Student: The target is the DNA transformation protein from Chelatococcus: MRDADDIAELFAPFRPVGIRRMFGGLGIYAEGKMFALAVDGEVYLKTDAAFAEALGHLGSRPFAYARKDGRVVTLSYWLLPDAAYDEPDMLADLSARALSIAGARP

The starting nanobody, numbered sequentially along its chain, is: EVQLVESGGGLVQAGGSLGLSCSASGLTATVKYTGWYRQAPGKQREFVARIYGDVLRFYADTVKGRFTISRDNAKNTVYLQMNSLKPEDTAVYYCSSKEFGSERYWGQGTLVTVSS

Co-folded model of the target and the binder:
Amino acid sequence: MRDADDIAELFAPFRPVGIRRMFGGLGIYAEGKMFALAVDGEVYLKTDAAFAEALGHLGSRPFAYARKDGRVVTLSYWLLPDAAYDEPDMLADLSARALSIAGARP
Amino acid sequence: EVQLVESGGGLVQAGGSLGLSCSASGLTATVKYTGWYRQAPGKQREFVARIYGDVLRFYADTVKGRFTISRDNAKNTVYLQMNSLKPEDTAVYYCSSKEFGSERYWGQGTLVTVSS
């Protein structure tokens, strides 16, 4: 995965972000809330059900991992569509939506 | 070659409604997004709304709750429904589309005038 400088550059069209090491990756923060994460070279955005469904229509998928017991756990973080990496307006739009969703959860 | 044609502009009283269309022809790749932008006299062009695919919609704060963007894939047409119009909404409205492969296209614009 890209380092913290690459992540900061990616999100520059949106706003300056905070980056913290997390188990297995990087947490990406704005306004004190984690709205995205980076794992294994992929960036994922915080979603609710409606945003996730819409992202699915754009070819996205949920972040998932296997537990020791073989169960697959999915998180409410969905893959940033490839198009957003080279389209600043799209990156900013999707990030703002993810941050709004992250801010709505207590 | 891609061409975008806006239609539906005109004169409307404050509080009224108006629907704009943006018809696309000559598309050679899948469209990343289509957006509506506007430019009032003496001002810079500003973002109004964008739609990704036919489901994911974003709006400028100044139009949220009053404007709705939508897409009809069968007609290659994107719409902007404008309700509760204000004199401040007076502008030339442009549609713009971007295809995969980094091509961005603009229409010629359609004038919307909102009178008091």

Tutor: However plausible, the structures and binding effects here are predictions, not measurements.

Student: True or false: with L56K, the binder binds less well than the starting design.

Tutor: True; predicted binding is far weaker. Binder L56, in CDR2, rests against target F51, A54 and L94, and the lysine variant cannot be placed reliably. That greasy patch probably cannot compensate for burying a charge.

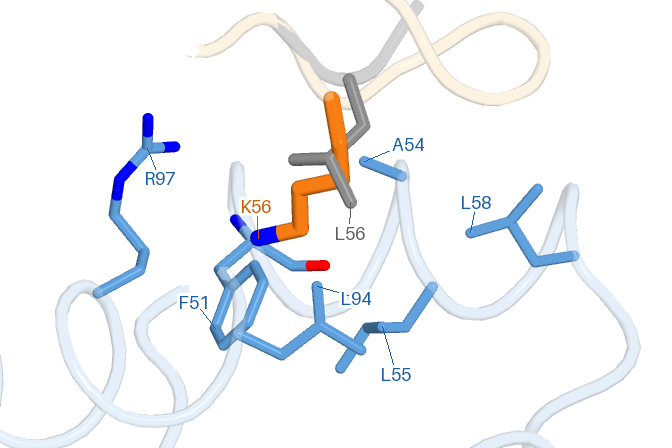
L56K laid onto the earlier pose, with the old side chain gray, the new orange, and target residues including F51, A54 and L94 blue. Throughout, dashed lines are the polar contacts of just the one model drawn; a bond that most other predictions lack is treated as absent in the text.

Student: Should Y52D go into affinity maturation?

Tutor: No; it is predicted to undermine binding severely. Binder Y52, in CDR2, touches target L58, M90 and D93, hydrogen-bonding to the last. With aspartate, no convincing complex emerges, perhaps because the ring is lost and two acids would meet.

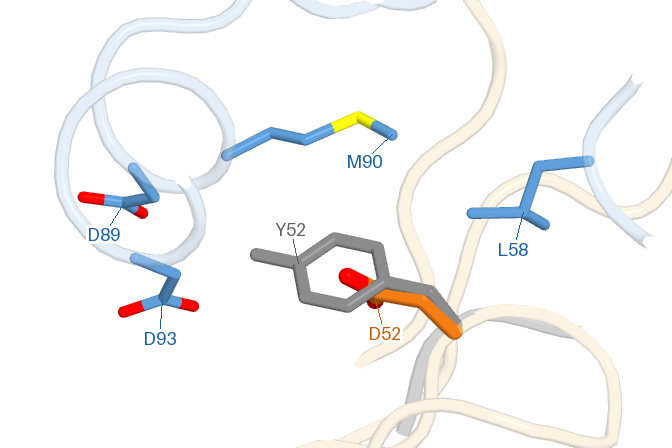
Y52D laid onto the earlier pose, with target L58, M90 and D93.

Student: Is the effect of Y33R/L56G on affinity positive, negative or null?

Tutor: Strongly negative in the prediction, with the docking uncertain. Binder Y33, in CDR1, normally leans on target E87, while glycine removes the side chain covering target F51, A54 and L94. Either substitution could be responsible.

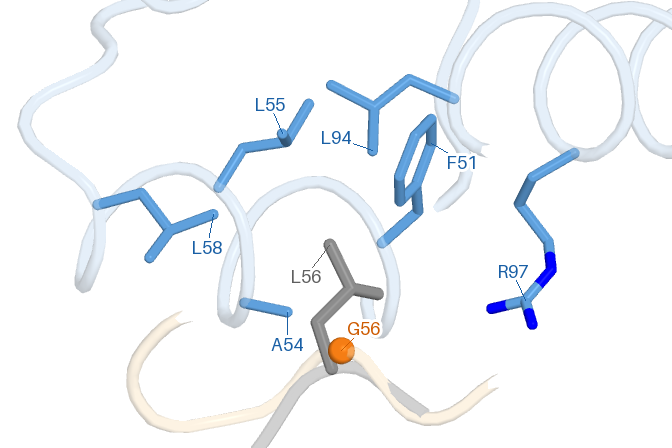
L56G laid onto the earlier pose, with target F51, A54 and L94.

Student: Is binding stronger or weaker with G53I/F58R?

Tutor: Much weaker, as modelled, with no dependable placement. In the binder's CDR2, G53 only grazes target L58, whereas F58 lies against target D93, L94 and R97. Isoleucine may crowd the loop, or arginine may repel target R97.

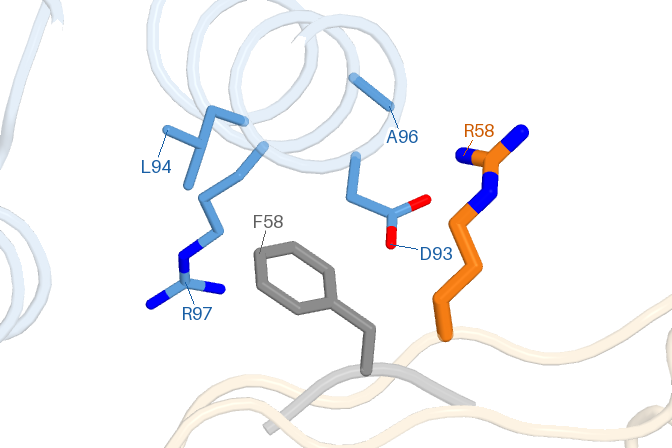
F58R with target D93, L94 and R97.

Student: How does V55D/F100L change affinity?

Tutor: It raises predicted affinity, making this the current lead. Binder position 55 trades packing against target A54 and H57 for a hydrogen bond to H57, a natural partner for aspartate. In CDR3, F100 touches target A83, but leucine finds no lasting contact. The hydrogen bond may help, though this trial cannot separate the substitutions.

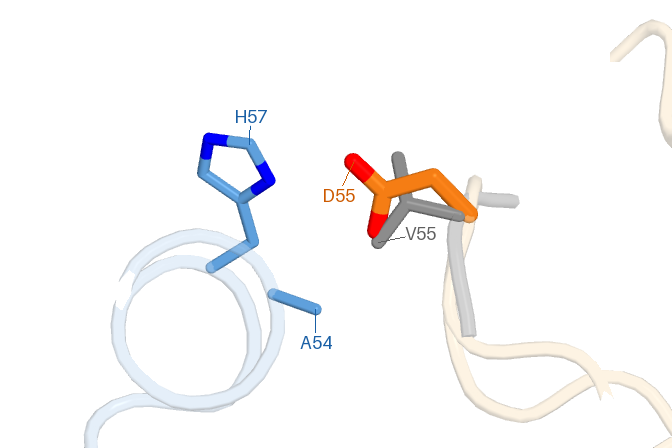
V55D with target A54 and H57.

Student: True or false: with D54P/R57T, the binder binds less well than the current lead.

Tutor: False; it is expected to bind better, and both substitutions are kept. Binder D54 has no stable partner, while proline meets target H57 and might stiffen CDR2. Threonine preserves the backbone hydrogen bond to target R97 and removes a positive charge near it. Either could outweigh the loss of binder R50's salt bridge to target D89.

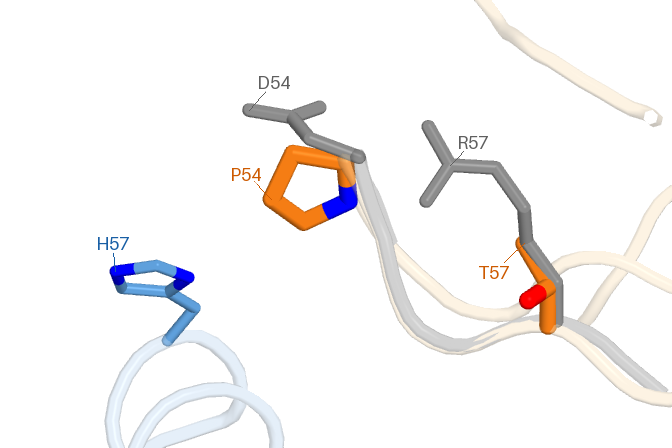
D54P/R57T with target H57.

Student: Is Y33A/F58Q worth carrying forward?

Tutor: No; computed binding falls sharply, and the binder's position becomes unclear. In the current lead, Y33 touches target E87 and hydrogen-bonds to target D89, while F58 covers target D93, L94 and R97. Removing both rings probably sacrifices too much packing.

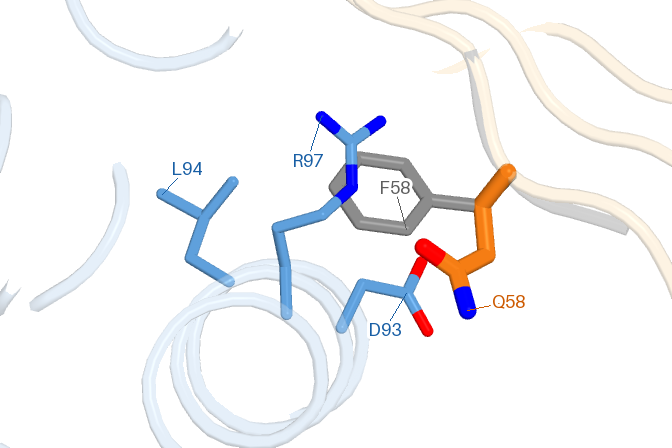
F58Q with target D93, L94 and R97.

Student: Is L56E/F58R positive, negative or null for affinity?

Tutor: Heavily negative, by prediction. Binder L56 sits on target F51 and A54, and binder F58 reaches target L94. With both charged, no trustworthy arrangement appears, consistent with this surface preferring nonpolar partners.

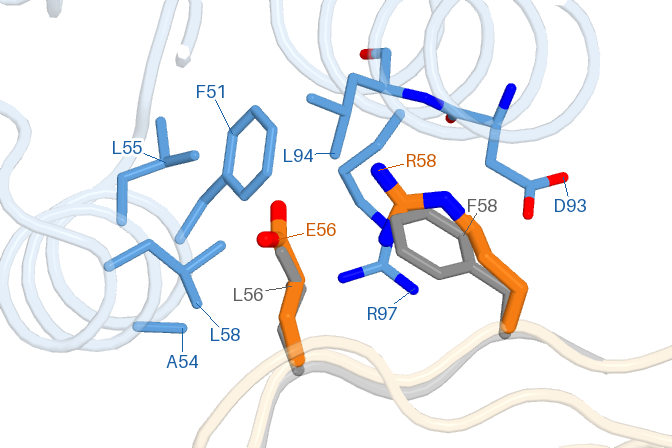
L56E/F58R laid onto the earlier pose, with target F51, A54, L94 and R97.

Student: Stronger or weaker with Y52M?

Tutor: Far weaker in the model. Methionine nestles against target L58, M90 and L94 but cannot supply tyrosine's hydrogen bond to target D93. Binder K32 also loses its salt bridges to target D86 and E87. Added packing by binder Y33 and L100 apparently cannot compensate.

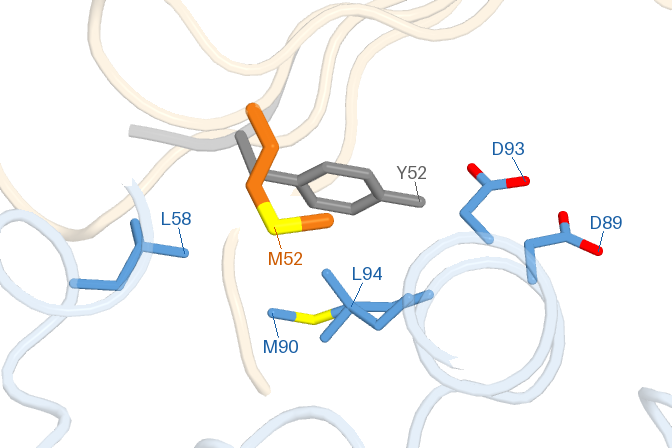
Y52M with target L58, M90, D93 and L94.

Student: What does D55I/F58Y do to affinity?

Tutor: It lowers predicted affinity greatly. Isoleucine exchanges the hydrogen bond to target H57 for packing against target E53, A54 and H57. Tyrosine retains phenylalanine's partners and adds a hydrogen bond to the backbone of target D93. Binder Y33 loses its packing against target D89, but the contacts hardly explain so large a drop.

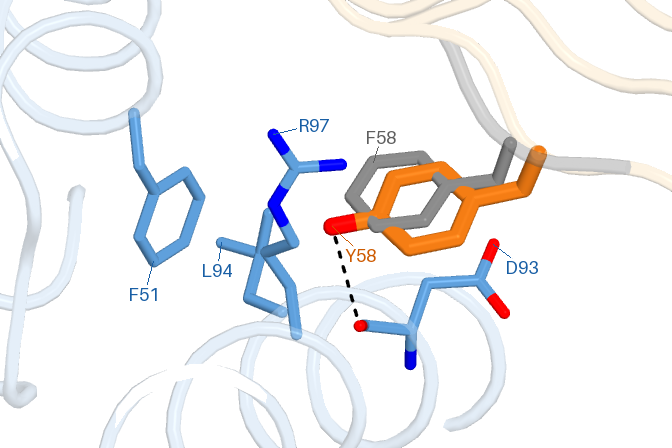
F58Y with target F51, D93, L94 and R97.

Student: True or false: D55I alone weakens binding relative to the current lead.

Tutor: False; predicted binding is about equal, and D55 stays. Isoleucine again lies against target E53, A54 and H57, apparently a fair exchange for the hydrogen bond, and binder R50 regains its salt bridge to target D89. This points to F58Y as the trouble in the previous trial, at least alongside isoleucine.

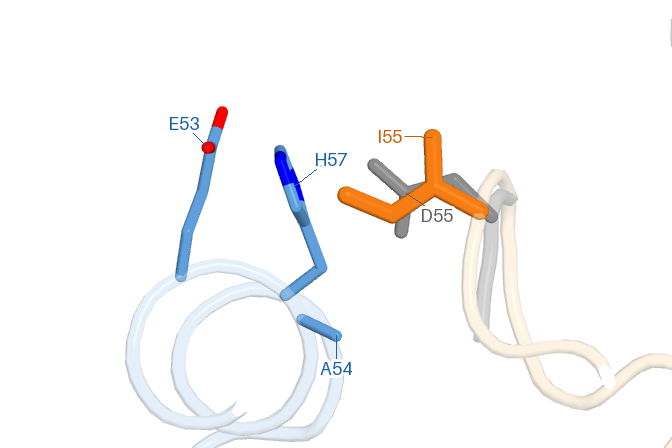
D55I with target E53, A54 and H57.

Student: Should K32V go into affinity maturation?

Tutor: Yes; it boosts modelled binding and joins the current lead. The CDR1 lysine forms salt bridges with target D86 and E87. Valine instead fits against target A83, E87 and M90, and binder L100 now reaches A83 too. Exposed salt bridges often gain little because water competes for the charges, so compact nonpolar packing may be worth more here.

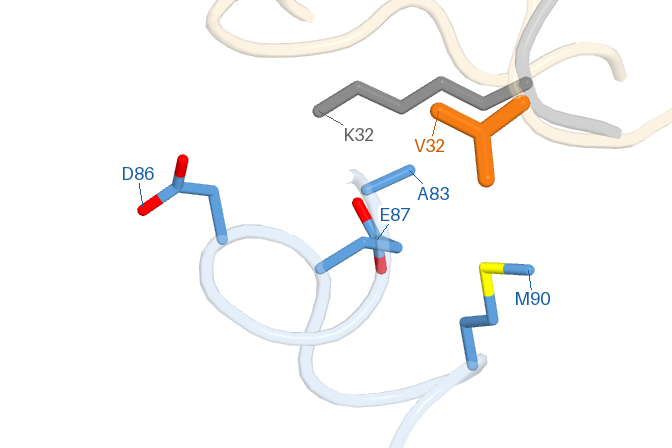
K32V with target A83, D86, E87 and M90.

Student: Positive, negative or null for D55R/L100V?

Tutor: Negative, as computed. Arginine replaces the hydrogen bond to target H57 with a salt bridge to target E53. Valine, shorter than leucine, only brushes target A83 and E87, though binder G101 gains a backbone hydrogen bond to E87. The new polar contacts seem not to repay the losses, but neither substitution can be singled out.

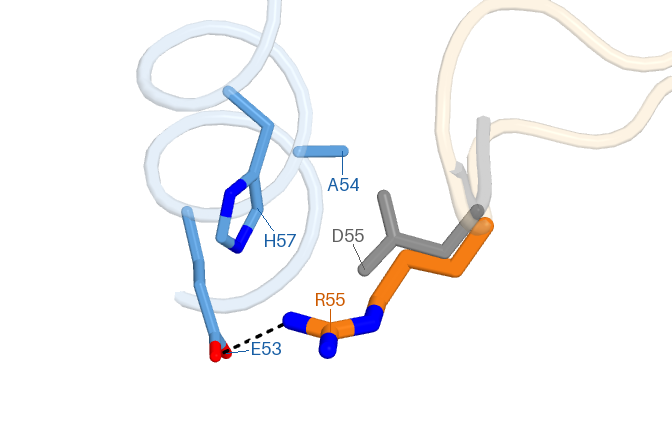
D55R with target E53, A54 and H57.

Student: Does F58D/L100E make binding stronger or weaker?

Tutor: Far weaker, the prediction says, with no well-defined complex. Acids replace the binder's ring on target D93, L94 and R97 and its leucine on target A83. Lost packing and repulsion from this acidic face are both plausible causes.

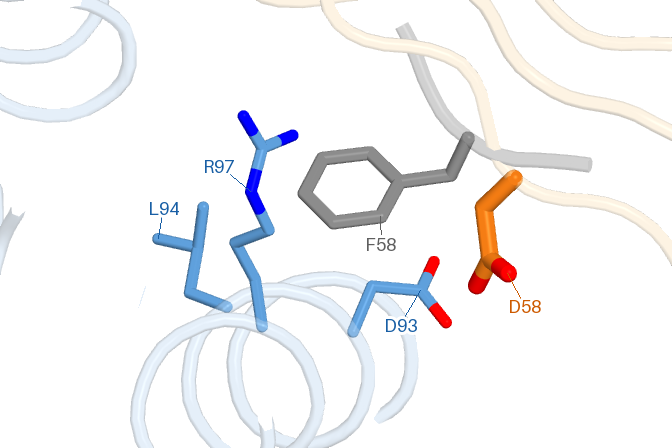
F58D with target D93, L94 and R97.

Student: How does Y52W/K98Y change affinity?

Tutor: Expected affinity drops steeply. Tryptophan keeps the hydrogen bond to target D93 and spreads across target E87, D89 and M90, while binder V32 loses its packing, perhaps crowded out. In CDR3, tyrosine still touches target E87 but lacks lysine's salt bridge. Either loss could matter.

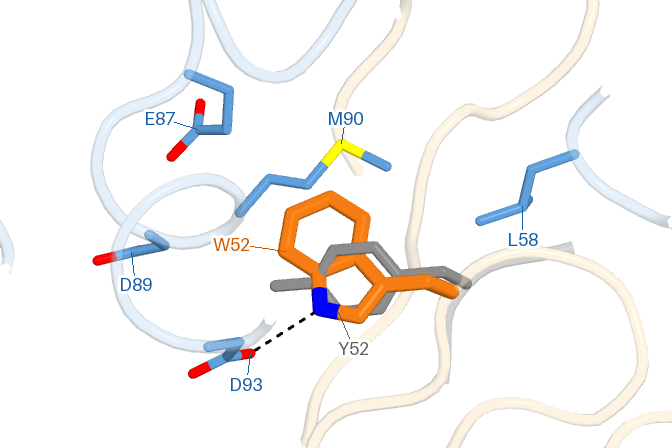
Y52W with target E87, D89, M90 and D93.

Student: True or false: P54V/F58Y binds less well than the current lead.

Tutor: True, in the prediction. Valine touches target H57 as proline does, tyrosine again adds a hydrogen bond to the backbone of target D93, and binder V32 loses target A83. Both trials containing F58Y fare worse, suggesting its hydroxyl is costly to accommodate, though losing proline may contribute.

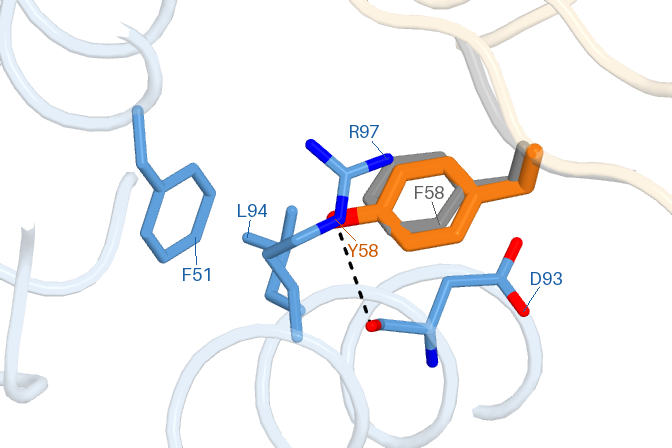
F58Y with target F51, D93, L94 and R97.

Student: Which design is best overall?

Tutor: The one carrying K32V/D54P/V55D/R57T/F100L, predicted to bind far better than the start, with a confidently modelled interface: EVQLVESGGGLVQAGGSLGLSCSASGLTATVVYTGWYRQAPGKQREFVARIYGPDLTFYADTVKGRFTISRDNAKNTVYLQMNSLKPEDTAVYYCSSKELGSERYWGQGTLVTVSS

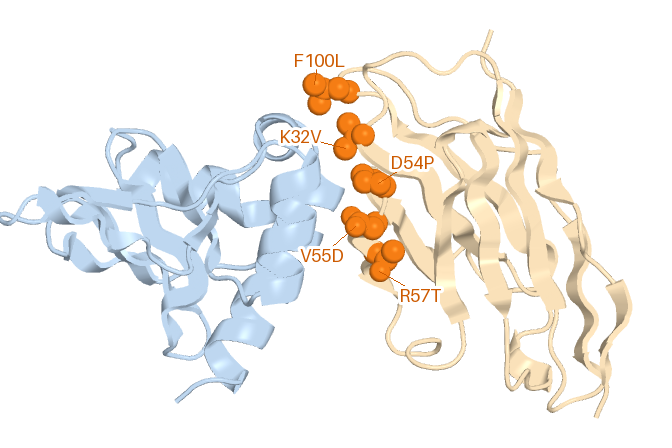
The final complex, with the target pale blue, the binder pale orange, and side chains that differ from the start as orange spheres.

Student: What does this target want from a binder?

Tutor: The predictions favor nonpolar packing on its mostly helical face, with polar partners for its acids. In CDR2, that means leucine at 56 against target F51 and A54, phenylalanine at 58 against target D93, L94 and R97, and tyrosine at 52 to cover target M90 and hydrogen-bond to D93. In CDR1, valine at 32 is preferred to lysine.

Around these, the favored binder keeps Y33, R50, K98 and R104 facing the target's E87, D89 and D93, with binder P54 on target H57, T57 by target R97 and L100 on target A83, though none of these is tested alone. Binder position 55 accepts aspartate or isoleucine.

The predictions argue against charge at binder 56 and against replacing Y52. Every variant that alters F58 also fares worse, even with tyrosine, although each carries a second substitution. An extra hydrogen bond or salt bridge does not by itself promise better predicted binding.